# A minibinder at the strand edge of a nematode galectin

The target was a galectin, or possibly one domain of it, from a nematode of the order Rhabditida. The site comprised a run of β-strand near its C-terminus and nearby loops, including the N-terminal segment.

Target sequence: MAVAELKPGKRLDISALPTGKRVNINLYRENKEYALQVSIRFNEGAIVRNAMNNNVWGKEEREGIMPISKGEVFDVTIINEQFSFQIFFNGKRFAAFSHRGSPNDIKTLEIDGDVEIHTVTINDAPGI

Starting 64-residue minibinder: MKRYIYIFELVKFGGKPEKELKEKLKEIVEEVLKEFKGEDFTYSIDAEKLSDKEFNILTTIIVK

Backbone model:
Amino acid sequence: MAVAELKPGKRLDISALPTGKRVNINLYRENKEYALQVSIRFNEGAIVRNAMNNNVWGKEEREGIMPISKGEVFDVTIINEQFSFQIFFNGKRFAAFSHRGSPNDIKTLEIDGDVEIHTVTINDAPGI
Amino acid sequence: MKRYIYIFELVKFGGKPEKELKEKLKEIVEEVLKEFKGEDFTYSIDAEKLSDKEFNILTTIIVK
Repeated sequence: MAVAELKPGKRLDISALPTGKRVNINLYRENKEYALQVSIRFNEGAIVRNAMNNNVWGKEEREGIMPISKGEVFDVTIINEQFSFQIFFNGKRFAAFSHRGSPNDIKTLEIDGDVEIHTVTINDAPGI
Repeated sequence: MKRYIYIFELVKFGGKPEKELKEKLKEIVEEVLKEFKGEDFTYSIDAEKLSDKEFNILTTIIVK
């Protein structure tokens, strides 16, 4: 696995098998607040995106049709760009999430929930 | 339910980078063992040398 922070110009690629109701992909800043949470909620039929500032969750972003199925391996790509994260599922663009804080201080990735992780990589994003 | 945790650190060392790296790695191990005491977990730590005194460190923790 490449040993590099998810700075602007990098992409995070995850391949995983969701085994139950919920999978969270959490990107934390150095101050341990969420720069982005991508919350895959099969029981709600939604992928909920949000961020935390000053220990308060912001407005949830819920648009989009659920692109993946419980019990089937999926790929998700999160590209960190100067003004937003770009989110893809199975190679298809799903949503953009405008940065609500610094794009430069993401120090921790956590994936939690009903999930088996197959691969996680961080690489240079090709010029998008 | 599992948690997969990946912690990225860029560190710069002073006059004795090999010694300081060993001390930093020991600190990381102690922190992981303390934080996840009593849980069923595994961990690994990878270091990548960027220069004589700069390292990327990745700590991976899997909690069952």

All structures and binding outcomes here were computed, and none came from measurement. Each design carried several swaps in the template, the best binder up to that point.

Initially, the binder's first strand paired with the target through backbone hydrogen bonds, joining binder K2, Y4, Y6 and F8 to target G113, I111, L109 and K107, respectively. Binder E48, N56 and L58, on the second and third strands, lay against target V3.

## The first strand and the target's N-terminal segment

Design 1 carried R3P/F8D/E48K/L58R. Binder R3 had formed a salt bridge with target E110, F8 had rested on target A4, E5 and I122, and E48 and L58 had touched target V3. The predicted loss was large, and the binder could not be placed reliably. Proline in the pairing strand and new charges at a largely nonpolar patch were both plausible causes.

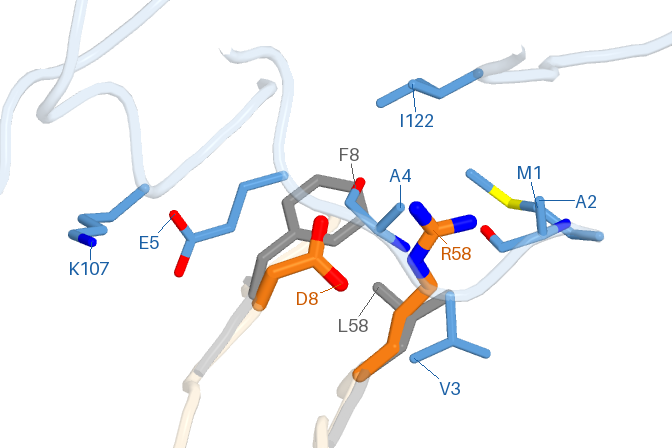
F8D and L58R are laid onto the template's pose near target M1, V3 and I122, with old side chains gray, new ones orange and target residues blue. Dashes in these pictures mark polar contacts in a single prediction; some don't hold up in repeat predictions, and the text doesn't count them.

Design 2 combined Y4F/E9H/E48Y. Binder Y4 had lain on target I117 and hydrogen-bonded to its backbone, E9 had grazed target E5, and E48 had met target V3. The modelled interface deteriorated. F4 contacted target I111 and I117, Y48 stayed on target V3, and H9 had no stable partner. Losing the hydroxyl's bond to the I117 backbone may have contributed.

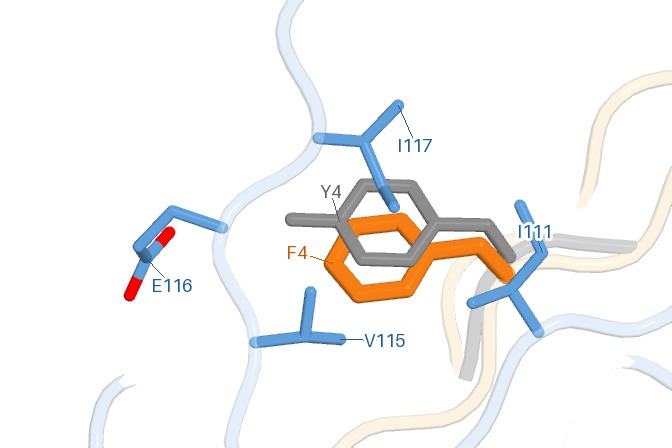
Y4F is shown with target I111, V115, E116 and I117.

In design 3, R3M/Y4A/I7Y/E48D altered the residues facing target E110, I117 and V3, along with I7, which had brushed target K107 and T108. By the model, it was less likely to bind. Y7 reached target T108, but M3 lacked the salt bridge, A4 kept only its backbone pairing, and binder K2 no longer paired with target G113. This end of the strand was probably less well anchored.

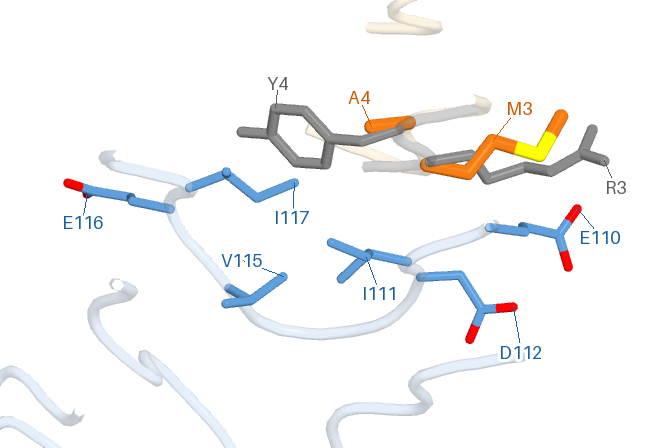
Y4A and R3M are shown with target E110, D112 and I117.

Design 4 introduced I7T/F8L/N56L/L58D. Binder I7 had been marginal, whereas F8 had covered target A4, E5 and I122, N56 had hydrogen-bonded to the target V3 backbone, and L58 had touched target M1 and V3. The predicted effect was strongly negative. T7, L8 and L56 made only glancing contact, D58 made none that lasted, and binder Y4 lost its bond to target I117. A loosened hold on the N-terminal segment was the likely reason.

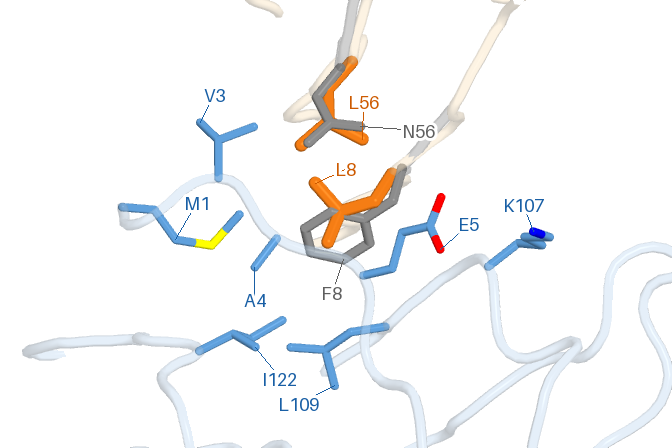
F8L and N56L are shown with target V3, A4, E5 and I122.

## The pairing along target K107 to I117

Design 5 carried K2R/Y4Q/Y6L/V29A. Binder K2, Y4 and Y6 had paired with target G113, I111 and L109, with the Y6 ring on target M1, L109 and V120. V29, in the helix, had no regular contact. The modelled interface improved, and this design became the template.

The strand pairing slid by two residues, so that binder Q4, L6, F8 and L10 now paired with target G113, I111, L109 and K107. Q4 still hydrogen-bonded to the target I117 backbone, and L6 lay against that residue. Binder R3 moved its salt bridge to target D112, I5 and I7 settled on target D112 and E110, and R2 was left at the fringe. The smaller side chains at positions 4 and 6 may have suited this new register, although no swap was tested alone.

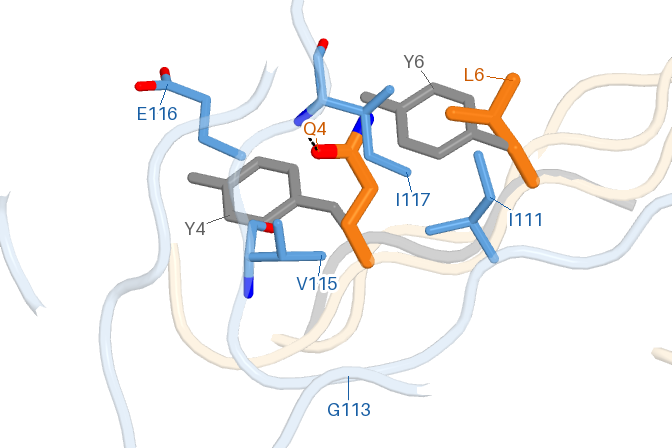
Y4Q and Y6L are shown near target I111, G113 and I117, with the old binder laid onto the new pose.

Design 6 made the swaps M1L/R2L/I7F/E9P. Of the old residues, I7 had rested on target E110, while the others had only skimmed the surface. A large predicted loss followed, with no dependable binding pose. Proline lacks a backbone NH and fits strands poorly, so it may have disturbed the binder's sheet.

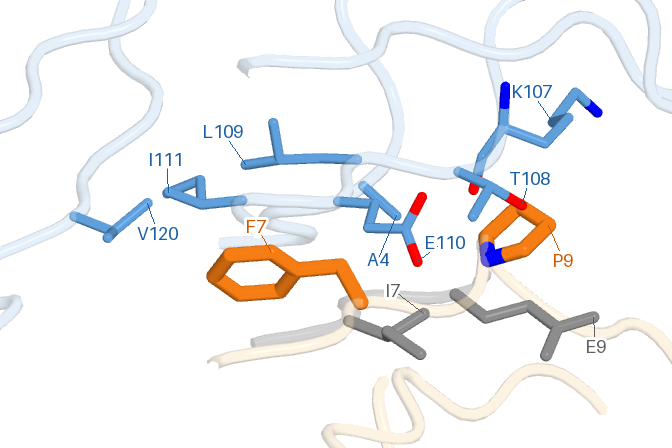
I7F and E9P are laid onto the template's pose near target K107, T108 and E110.

In design 7, R3D/Q4E/L10V replaced the arginine bridging to target D112, the glutamine bonded to target I117 and the leucine on target E5. The modelled interface deteriorated sharply. E4 and V10 preserved the main contacts of their predecessors, and binder R2 took over the salt bridge. D3 hydrogen-bonded to target T19 but sat near target D114, suggesting that added negative charge was repelled by this acidic stretch.

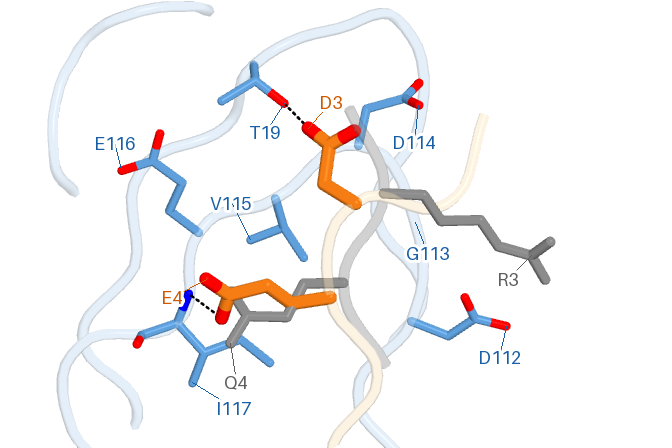
Q4E and R3D are shown with target T19, D112, D114 and I117.

Design 8 combined R2Q/Q4Y/L6F/I7V. Binder R2 had been peripheral, Q4 and L6 had both touched target I117, and I7 had covered target E110. The model made it much less likely to bind. The strand returned to its starting register, with Y4 paired to target I111 and F6 to target L109, and binder F8 left target V3. Rings at both positions 4 and 6 again accompanied that alignment and may have promoted it.

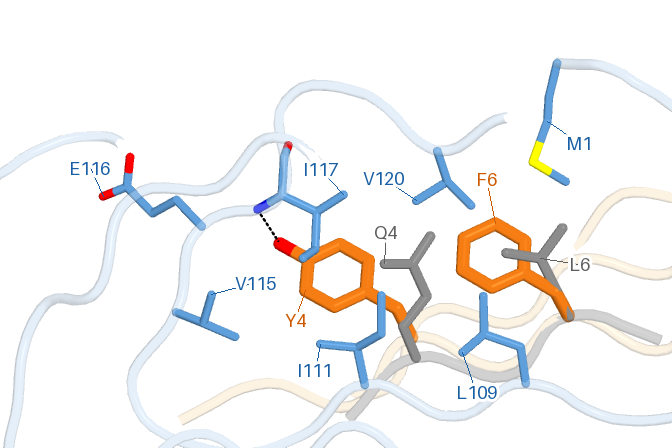
Q4Y and L6F are shown near target L109, I111, I117 and V120, with the old binder laid onto the new pose.

Design 9 carried R3A/I5V/F8Y/L10E. Binder R3 and I5 had engaged target D112, F8 had sat among target V3, L109 and V120, and L10 had touched target E5. The predicted effect was strongly negative. V5 and Y8 retained their contacts, but A3 could form no salt bridge and E10 moved to target A4. The missing bridge and a more acidic binder were possible explanations.

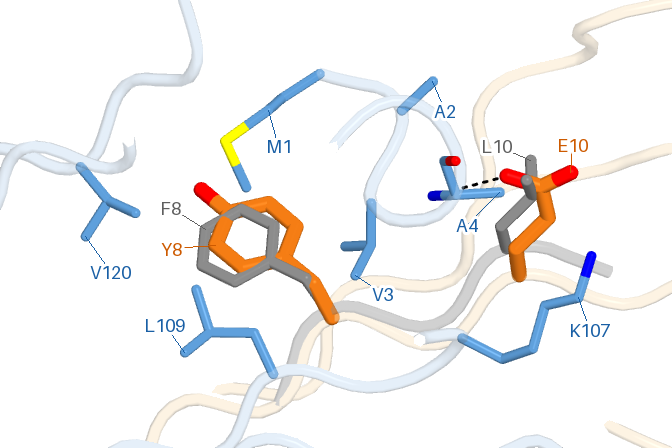
F8Y and L10E are shown with target V3, A4, L109 and V120.

The swaps in design 10, L6K/I7Y/L10M, replaced residues that had leaned on target I117, E110 and E5, respectively. The predicted loss was large, and no trustworthy pose emerged. A lysine facing the nonpolar surface around target I117 was a likely liability, since burying a charge is costly.

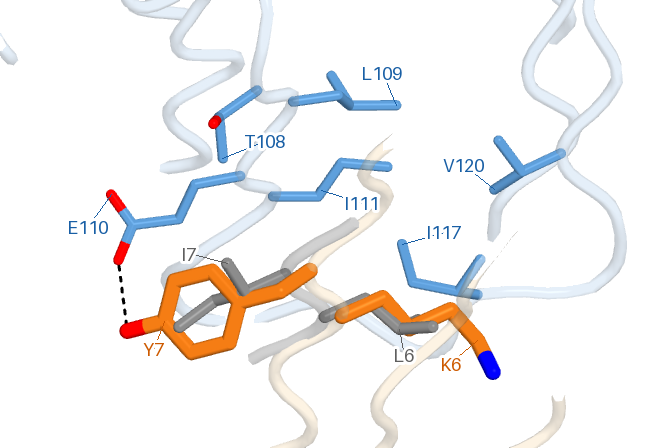
L6K and I7Y are shown with target E110, I111, I117 and V120.

## The patch around target V3 and E5

Design 11 introduced F8L/E54K/N56V. Binder F8 had contacted target V3, L109 and V120, E54 had lacked a steady partner, and N56 had only grazed target M1 to A4. The result was a predicted gain, and the design became the template.

L8 lay on target V3 and L109, V56 also met V3, and K54 brushed target E5. Binder L6 extended to target V120, and Q4 shifted its packing from target I117 to E116. Leucine and valine may together have fitted more closely around V3. F8L had also appeared in design 4, but in the earlier register and with other swaps, including L58D.

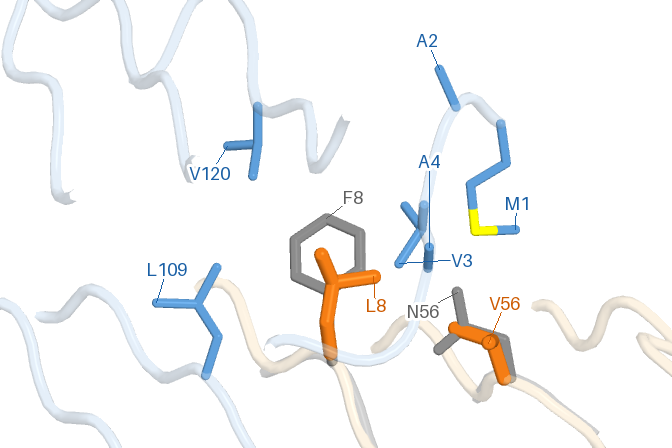
F8L and N56V are shown with target V3, L109 and V120.

Design 12 carried L10V/S44T/D52E. Binder L10 had rested on target E5, while S44 and D52 had made no lasting contact. The predicted effect was neutral, and the template was kept. V10 retained the leucine's contacts, binder K54 gained a salt bridge to target E5, and L8 lost target V3. These changes may have been minor or offset one another.

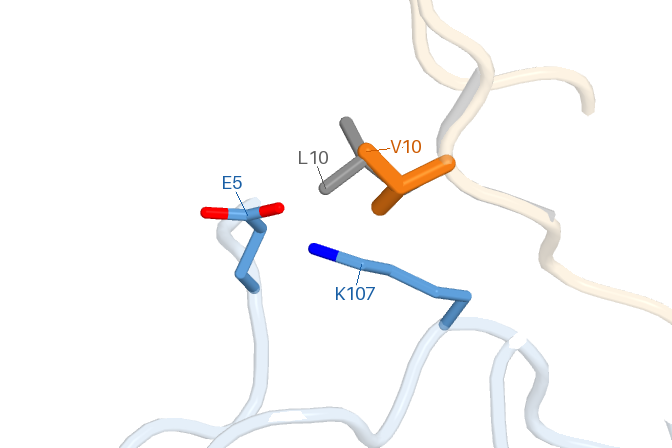
L10V is shown with target E5 and K107.

Design 13, L10V/K22R/S44T, again shortened the leucine on target E5, alongside swaps outside the interface in the helix and second strand. By the model, it was about as likely to bind, so the template stood. V10 kept the same contacts, and K54 again bridged to target E5. Valine appeared to be tolerated, and the extra bridge brought no evident benefit.

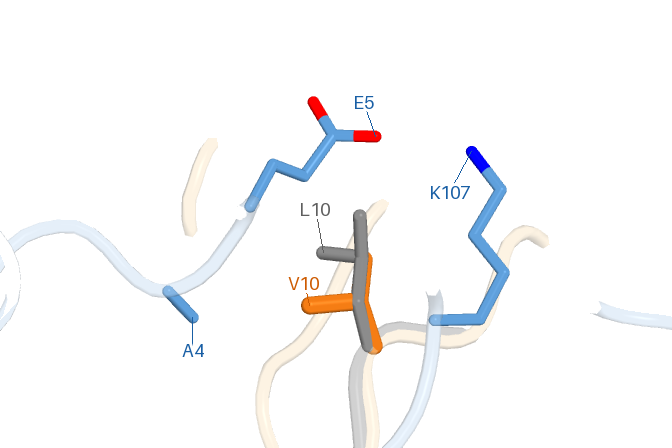
L10V is shown with target A4, E5 and K107.

## The two faces of the first strand

Design 14 combined I5R/L6I/I7Y/L10R. On one face, binder I5 and I7 had touched target D112 and E110. On the other, L6 had met target I117 and V120, and L10 had lain on target E5. The modelled interface deteriorated greatly. R5 bridged to target E110 and D112, and Y7 hydrogen-bonded to E110. However, I6 lost target V120, R10 lost the pairing with target K107, and binder E9 lost a salt bridge to target K32. The new polar contacts apparently could not make up for a poorer fit along the strand.

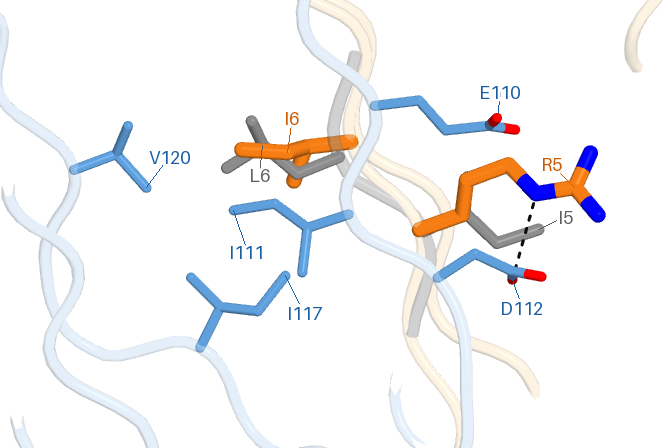
L6I and I5R are shown with target E110, D112, I117 and V120.

In design 15, R3N/Q4F/K54N changed the partners of target D112 and the target I117 backbone, plus the lysine near target E5. A large predicted loss resulted. F4 stayed paired with target G113 and lay along target V115 to I117, but its ring offered no hydrogen bond. N3 made only faint contact, and N54 none that persisted. Removing the polar anchors at positions 3 and 4 probably mattered most.

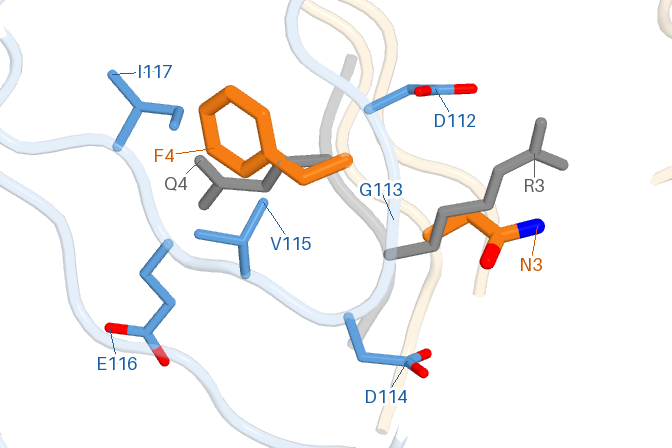
Q4F and R3N are shown with target D112, G113, V115 and I117.

Design 16 carried Q4N/L8D/V56I. Binder Q4 had reached the target I117 backbone, L8 had contacted target V3 and L109, and V56 had touched target V3. It was far less likely to bind by the model, which found no reliable placement. Aspartate in the nonpolar patch was a likely cause, echoing design 1, though neither design isolated it.

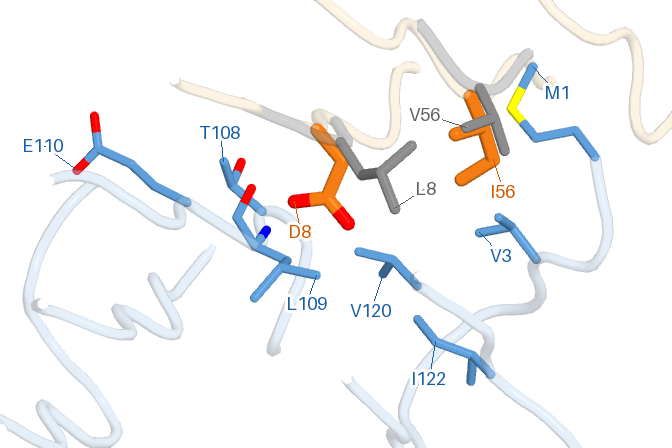
L8D and V56I are laid onto the template's pose near target V3, L109 and V120.

Design 17 introduced R2H/Q4Y/E9W/L10D. Binder R2 had been marginal, Q4 had paired with target G113, E9 had bridged to target K32, and L10 had touched target E5. The predicted effect was strongly negative. The pose shifted, with Y4 pairing to target I111 in place of binder L6, and W9 found no stable contact. D10 bridged to target K107 but lay close to the like-charged target E5. Both the slip toward the starting register and this repulsion may have contributed.

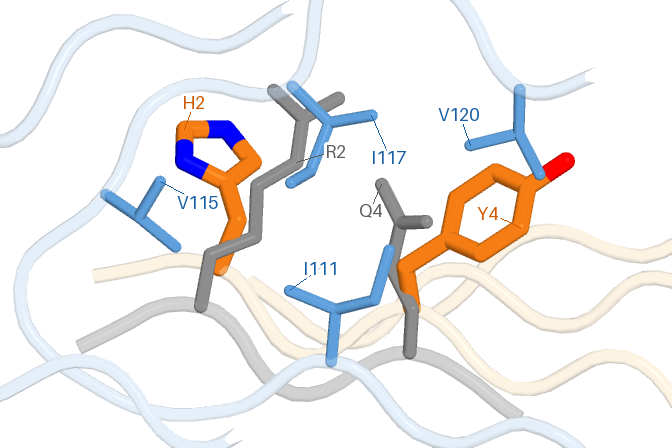
Q4Y and R2H are shown near target I111, V115, I117 and V120, with the old binder laid onto the new pose.

## The interface as a whole

Design 11 was the best overall, with a confidently predicted interface that improved on the start. It carried K2R/Y4Q/Y6L/V29A from design 5 together with F8L/E54K/N56V.

Final sequence: MRRQILILELVKFGGKPEKELKEKLKEIAEEVLKEFKGEDFTYSIDAEKLSDKKFVILTTIIVK

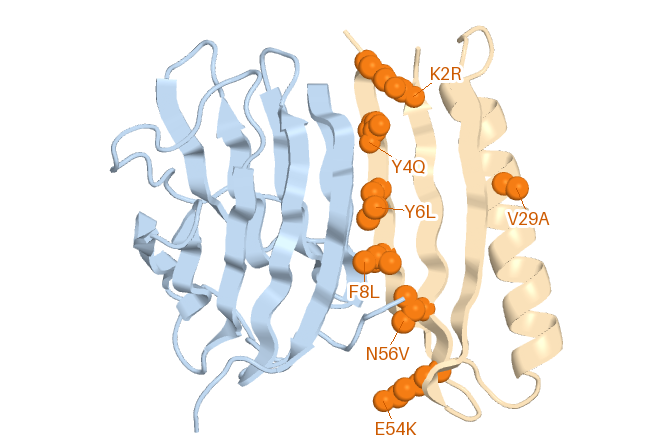
The whole final complex is shown with the target pale blue, the binder pale orange and the side chains that differ from the start as orange spheres.

The predictions favored a binder strand whose positions 4, 6, 8 and 10 paired with target G113, I111, L109 and K107. Because swaps came in groups, the preferences at single positions remained inferences. On one face, they pointed to glutamine at 4 to hydrogen-bond with the target I117 backbone, leucines at 6 and 8 for the nonpolar surface of target V3, L109, I117 and V120, and leucine or valine at 10. Nonpolar binder V56 and L58 extended this face over target V3 and M1. On the other face, the predictions favored arginine at 3 against target D112, isoleucines at 5 and 7 over target D112 and E110, and glutamate at 9 against target K32.

They disfavored designs with proline in the pairing strand, charges at binder positions 6, 8 or 58, acidic residues at 3, 4 or 10, or a ring at 4 in place of glutamine. Additional salt bridges gave no predicted gain in designs that sacrificed strand pairing and nonpolar fit.